The target is gas vesicle protein from Enterobacteriaceae.

Target sequence: MSEQDELQQVLALKTKDQDLTFLNSIVNKLNIGIGITLFVKGSVITGSLIAGRKYYQLVSDDLKSYGEFGEALSAYFETKGKDGYTSEDPNFEYPDNFLHLENIKVRCDNGQMGPLGNAMLRVKIDEIDGHFIGNIV

Starting binder sequence: SLTLAERMLLASREALERGRVSTVAKYFSDREPPSGDPNETIAEALSEDEQVEFVRKLIAALEQEIARAQ

Folding the sequences together gives this model.
Amino acid sequence: MSEQDELQQVLALKTKDQDLTFLNSIVNKLNIGIGITLFVKGSVITGSLIAGRKYYQLVSDDLKSYGEFGEALSAYFETKGKDGYTSEDPNFEYPDNFLHLENIKVRCDNGQMGPLGNAMLRVKIDEIDGHFIGNIV
Amino acid sequence: SLTLAERMLLASREALERGRVSTVAKYFSDREPPSGDPNETIAEALSEDEQVEFVRKLIAALEQEIARAQ
Repeated sequence: MSEQDELQQVLALKTKDQDLTFLNSIVNKLNIGIGITLFVKGSVITGSLIAGRKYYQLVSDDLKSYGEFGEALSAYFETKGKDGYTSEDPNFEYPDNFLHLENIKVRCDNGQMGPLGNAMLRVKIDEIDGHFIGNIV
Repeated sequence: SLTLAERMLLASREALERGRVSTVAKYFSDREPPSGDPNETIAEALSEDEQVEFVRKLIAALEQEIARAQ
């Protein structure tokens, strides 16, 4: 195996899933949602892929009702959403290391899916074993 | 073979050209759907004209991202 071939193999192993990073960019840019199913560490997670700014706004809004401590947490997450995922620049490069999901269901090793209500989830793209577009009922 | 981005771009362009934007819009939801249901799709929530505008924005975003990856 040539030194060039070995370098290419190493670079391929370090490359993030291009379909997920691409889809995430579109979702962030347009602030839209799309149904997605992820395979992560033996679990199946199905839900709506959303923009990071929507995720942080939803988390922030949920926390506002929890008194003084909740308001402090709310302000923190609102700031993260504004600083990291909100821009009027059409050329803004959104972070590409996490997916944000809402309305999730999780299937465990016993094969059952359970809704988590209004649960939201932040998932590292590098930890996703597989995916497909669309939801499992 | 084509990447996911290229497949989405071609499908979106064809849907726009053929006046079938709902075939693309049905896969997406708006940030703030009118019903308040986060599962309501753009095809269900928005008028034909609004769906056309969404698909045009989607095409522009897809083109930009494909160009950036090259």

Every structure and binding outcome here comes from prediction, not from measurement.

The first variant makes two changes to the binder, N39H and E65R. N39, in a loop, only grazes target N103. E65, on helix 3, rests against target F22, hydrogen-bonds to S25 and forms a salt bridge with K29. Predicted binding is greatly reduced, so the starting binder remains the template, the design on which changes are made. The variant cannot be placed reliably on the target. Arginine probably turns the attraction to K29 into repulsion, though N39H may share the blame.

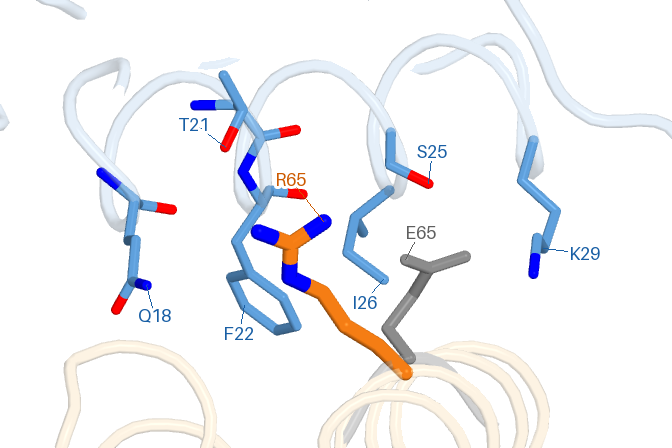
E65R overlaid on the template's pose near target F22, S25 and K29, with the old side chain gray, the new one orange and target residues blue. Throughout, dashed lines are the polar contacts of just the one model drawn; the text follows the consensus of the predictions, so the two can differ.

L62F and R68T both alter helix 3, where L62 sits against target F22 and I26, and R68 brushes S25, F92 and E93. Predicted binding is essentially unchanged, and neither change is kept. F62 reaches the same two partners, T68 has no lasting contact, and binder L58 loses touch with target L30. The ring seems to fit without offering a net advantage.

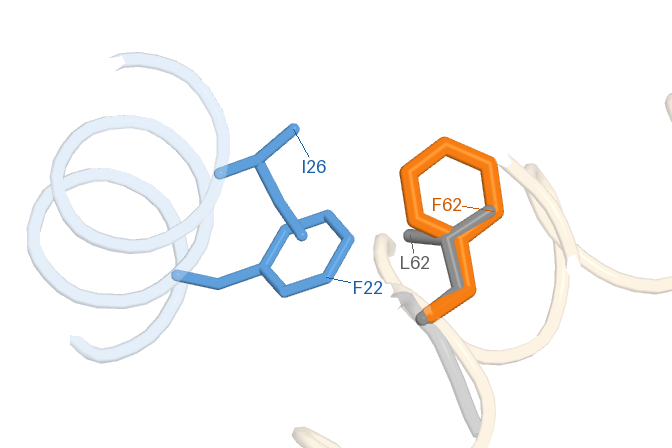
L62F beside target F22 and I26.

F28L changes a loop residue that lies against target I32 and I34. This variant underperforms the template badly in silico and is dropped. No dependable bound structure emerges. Leucine is still hydrophobic, so the two isoleucines probably need the reach and broad face of the ring.

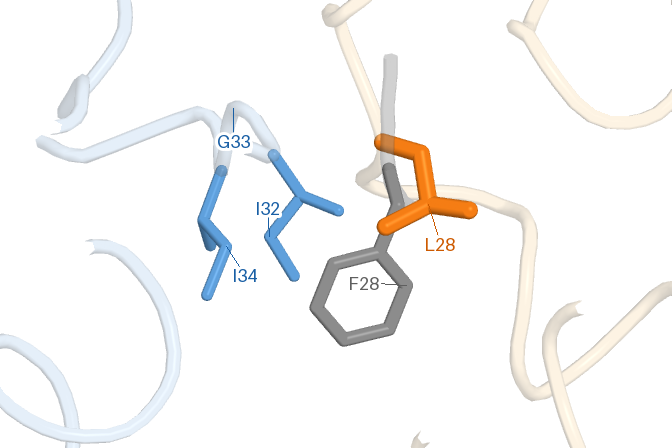
F28L with target I32, G33 and I34.

On helix 3, Q64D replaces a glutamine that hydrogen-bonds to target K29, N91 and the backbone of P90. The variant performs about as well in silico, and the template keeps Q64. D64 forms a salt bridge with K29, which plausibly makes up for the lost hydrogen bonds.

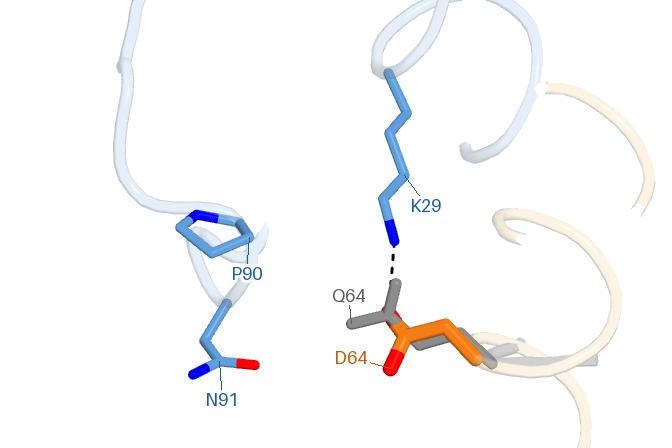
Q64D with target K29, P90 and N91.

F54L shortens a helix 3 side chain that meets target I32. The change is predicted to destabilize the complex severely and is discarded. The binder's position becomes uncertain. Since binder F54 and F28 both touch I32, they may form a hydrophobic cluster that leucine cannot complete.

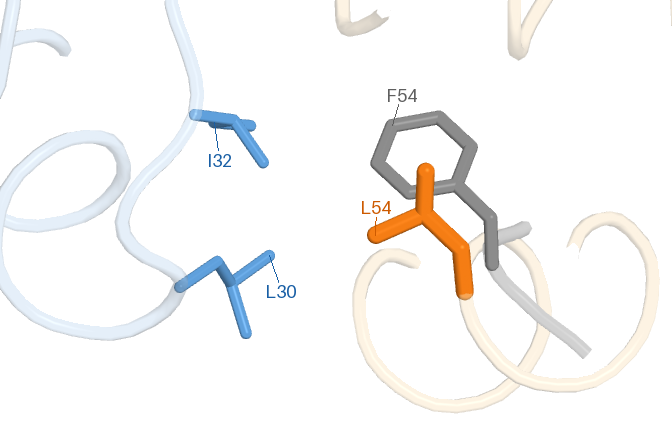
F54L near target L30 and I32.

R31A trims a binder loop residue that leans on target N31 and hydrogen-bonds through its backbone to target K54. Predicted binding is improved, and this variant becomes the template. A31 retains both interactions, so the contacts do not explain the gain. Removing a flexible, positively charged side chain near K54 may help.

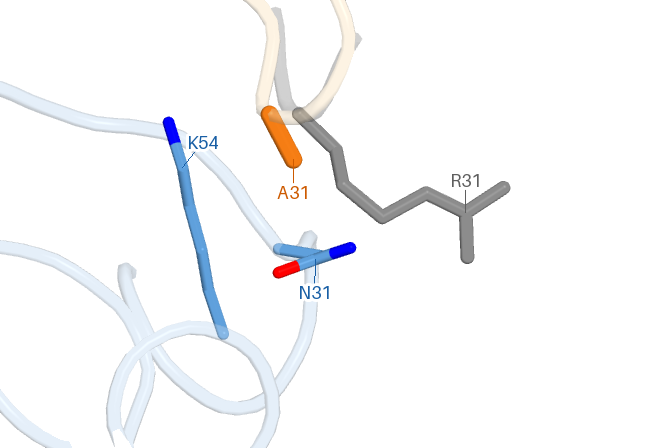
R31A near target N31 and K54, with the old binder overlaid on the new pose.

R20P falls at a loop position with no persistent target contact. It leaves predicted binding about the same and is not adopted. Proline finds no partner either, and the loop apparently accepts its restricted backbone.

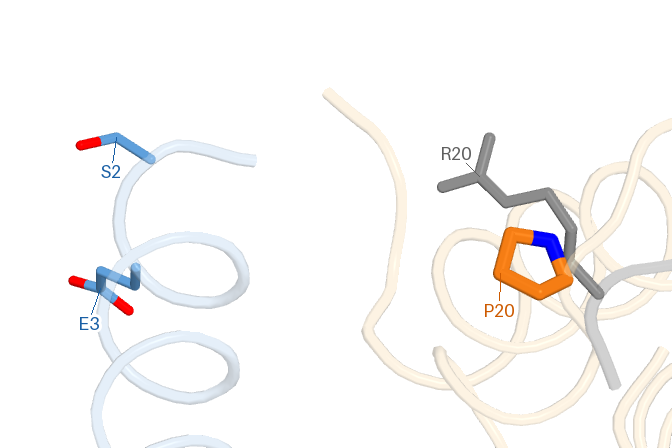
R20P with target S2 and E3.

A5P puts proline in helix 1, where alanine touches target F22. The complex is predicted to be about as stable as before, so A5 stays. P5 still meets F22, although binder E65 loses a contact with target I26. Proline is probably tolerated because the first turn of a helix does not need the backbone NH it lacks.

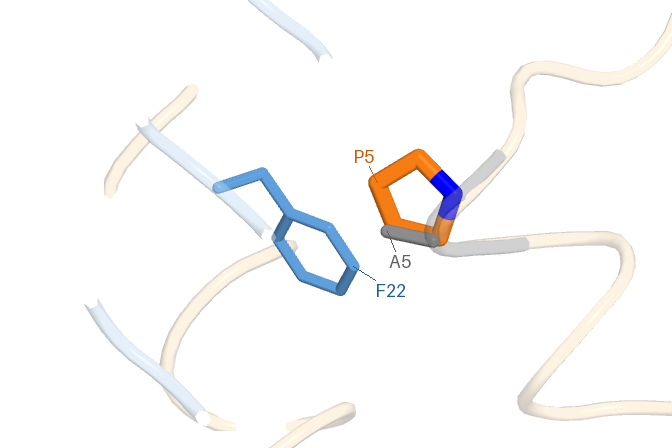
A5P beside target F22.

Also in helix 1, L4N is paired with R7D. L4 lies against target D19, while R7 has no regular partner. Together they are predicted to weaken binding, and the template stands. Neither new residue holds a contact, and binder M8 separates from target L23. Losing leucine's nonpolar surface may loosen this helix, but an effect of R7D cannot be excluded.

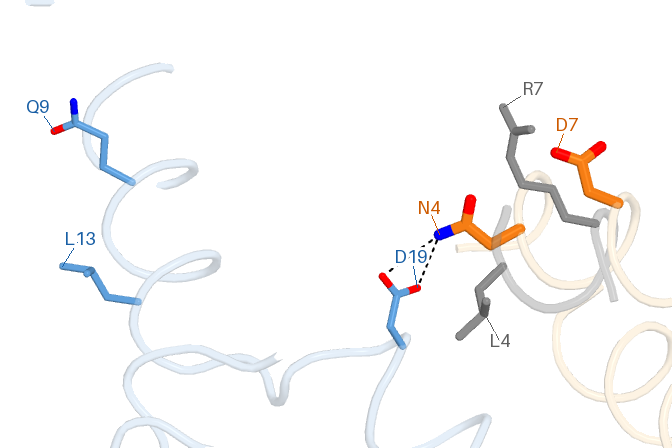
L4N and R7D with target Q9, L13 and D19.

L4T and R7Q replace the same leucine next to target D19 and the same unengaged arginine. Predicted binding is sharply reduced, and both are set aside. T4 hydrogen-bonds to D19 and Q7 stays free, while binder M8 and E65 lose contact with target L23 and I26, respectively. An exposed hydrogen bond, competing with water, may be a poor substitute for leucine's packing.

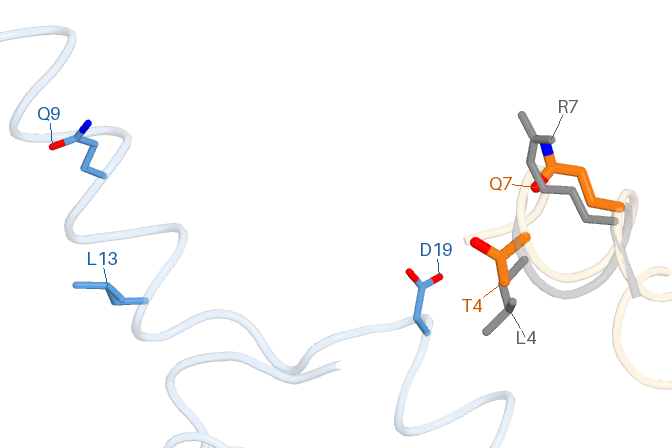
L4T and R7Q with target Q9, L13 and D19.

The next variant combines L4R, at the contact with target D19, and A31L, where alanine touches target N31 and K54. It falls far below the template in silico and is rejected. No trustworthy pose is available to inspect. Arginine may suit the leucine site poorly, or leucine may crowd the loop, and the two effects cannot be separated.

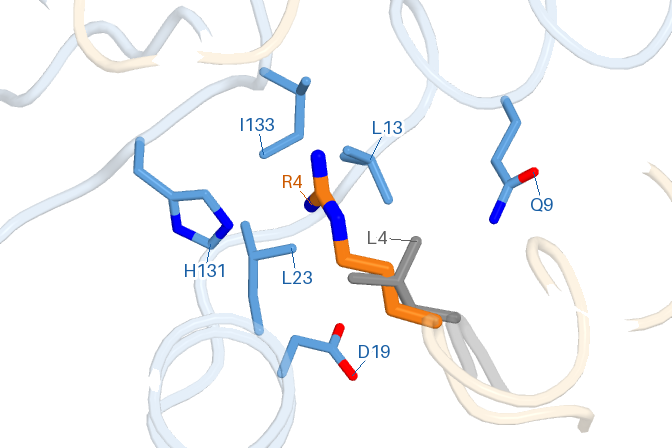
L4R overlaid on the template's pose near target D19, L23 and I133.

K57T changes a helix 3 lysine that only skims target L30. Predicted binding holds roughly level, and K57 remains. Threonine's contact is just as faint, suggesting that this position contributes little to the interface.

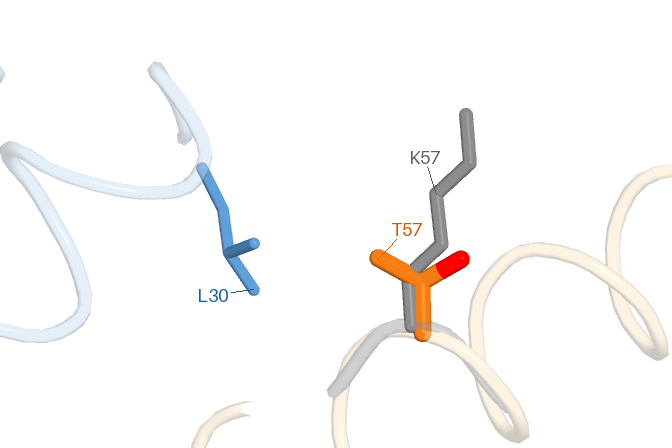
K57T near target L30.

R7H alone replaces the helix 1 arginine that has no stable partner on the target. The variant roughly matches the template in silico and is not carried forward. Histidine is equally unengaged. This tolerance points toward position 4 as the source of the earlier paired losses, though aspartate and glutamine at position 7 are not tested alone.

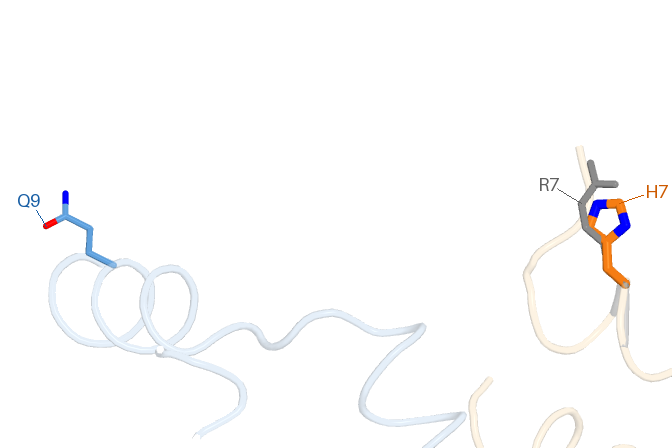
R7H with target Q9.

S29R and D30P alter neighbouring loop residues. S29 shares a backbone-to-backbone hydrogen bond with target G33, and D30 lightly touches target K54. The pair is predicted to stabilize the complex, and both enter the template. R29 keeps the backbone bond, lies against G33 and adds hydrogen bonds to target S48 and N135. P30 still only grazes K54, and binder M8 gains contact with target F22. Arginine's reach and proline's stiffening of the loop could each contribute.

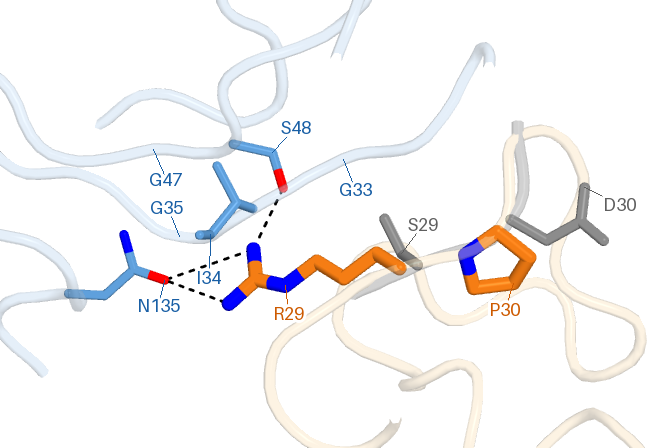
S29R and D30P with target G33, S48 and N135.

L62I swaps the helix 3 leucine against target F22 and I26 for its isomer. The variant outperforms the template in silico and takes its place. I62 keeps F22 but no longer touches I26, so the contacts alone do not account for the improvement. Branching nearer the backbone may give a better fit against F22.

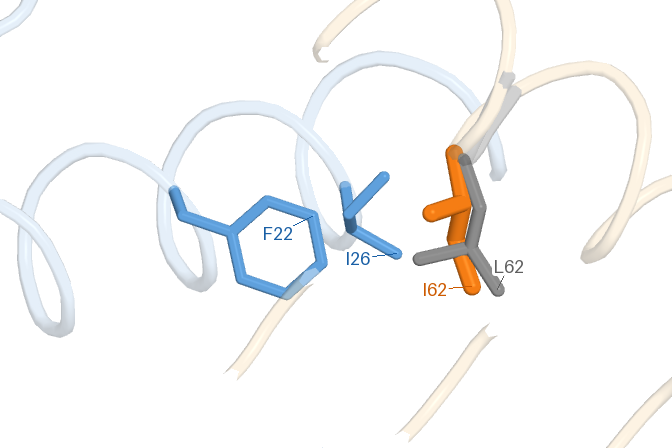
L62I beside target F22 and I26.

A31N changes the loop alanine that contacts target N31 and bonds through its backbone to target K54. Predicted binding is practically unchanged, and the template keeps alanine. The new asparagine preserves both interactions, consistent with a site that accepts compact, neutral side chains.

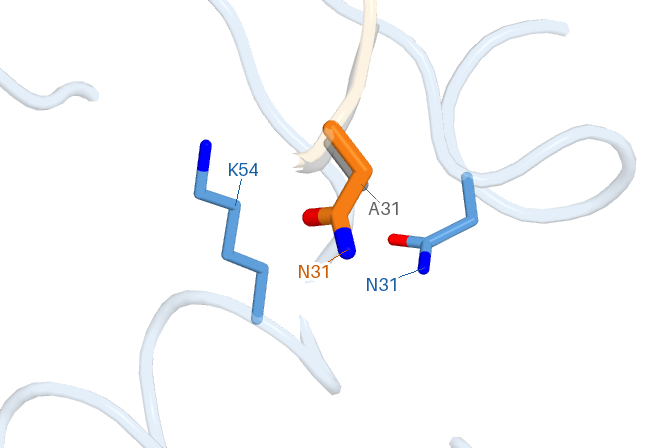
Binder change A31N with target N31 and K54.

The best design carries S29R, D30P, R31A and L62I, and its predicted binding is greatly improved over the start, with a confidently modelled interface.

Final binder sequence: SLTLAERMLLASREALERGRVSTVAKYFRPAEPPSGDPNETIAEALSEDEQVEFVRKLIAAIEQEIARAQ

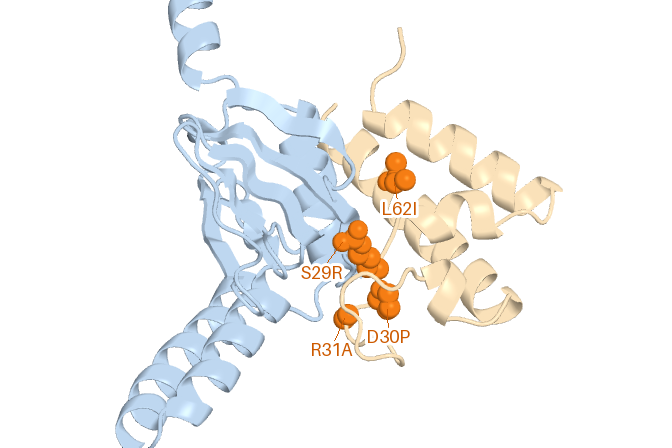
The whole final complex, with the target pale blue, the binder pale orange and side chains that differ from the start as orange spheres.

The predictions favor a binder that covers two hydrophobic patches on this target. At the helical patch, binder L4, A5, M8 and I62 gather around target F22, with L4 also reaching D19, L23 and I133, while binder L58 and A61 cover target L30. Isoleucine is preferred to leucine at position 62. At the patch formed by target I32 and I34, phenylalanine is favored at binder positions 28 and 54.

Around these patches, the models favor E65 facing target S25 and K29, and glutamine or aspartate at position 64 beside the same lysine. The binder loop does best with R29 and P30 together and alanine or asparagine at 31, keeping its backbone bonds to target G33 and K54. Binder positions 7, 20 and 57 each tolerate a substitution without benefit. The predictions argue against shrinking either phenylalanine to leucine and, on the evidence of paired changes, against a polar or charged residue at position 4 or a positive charge at 65.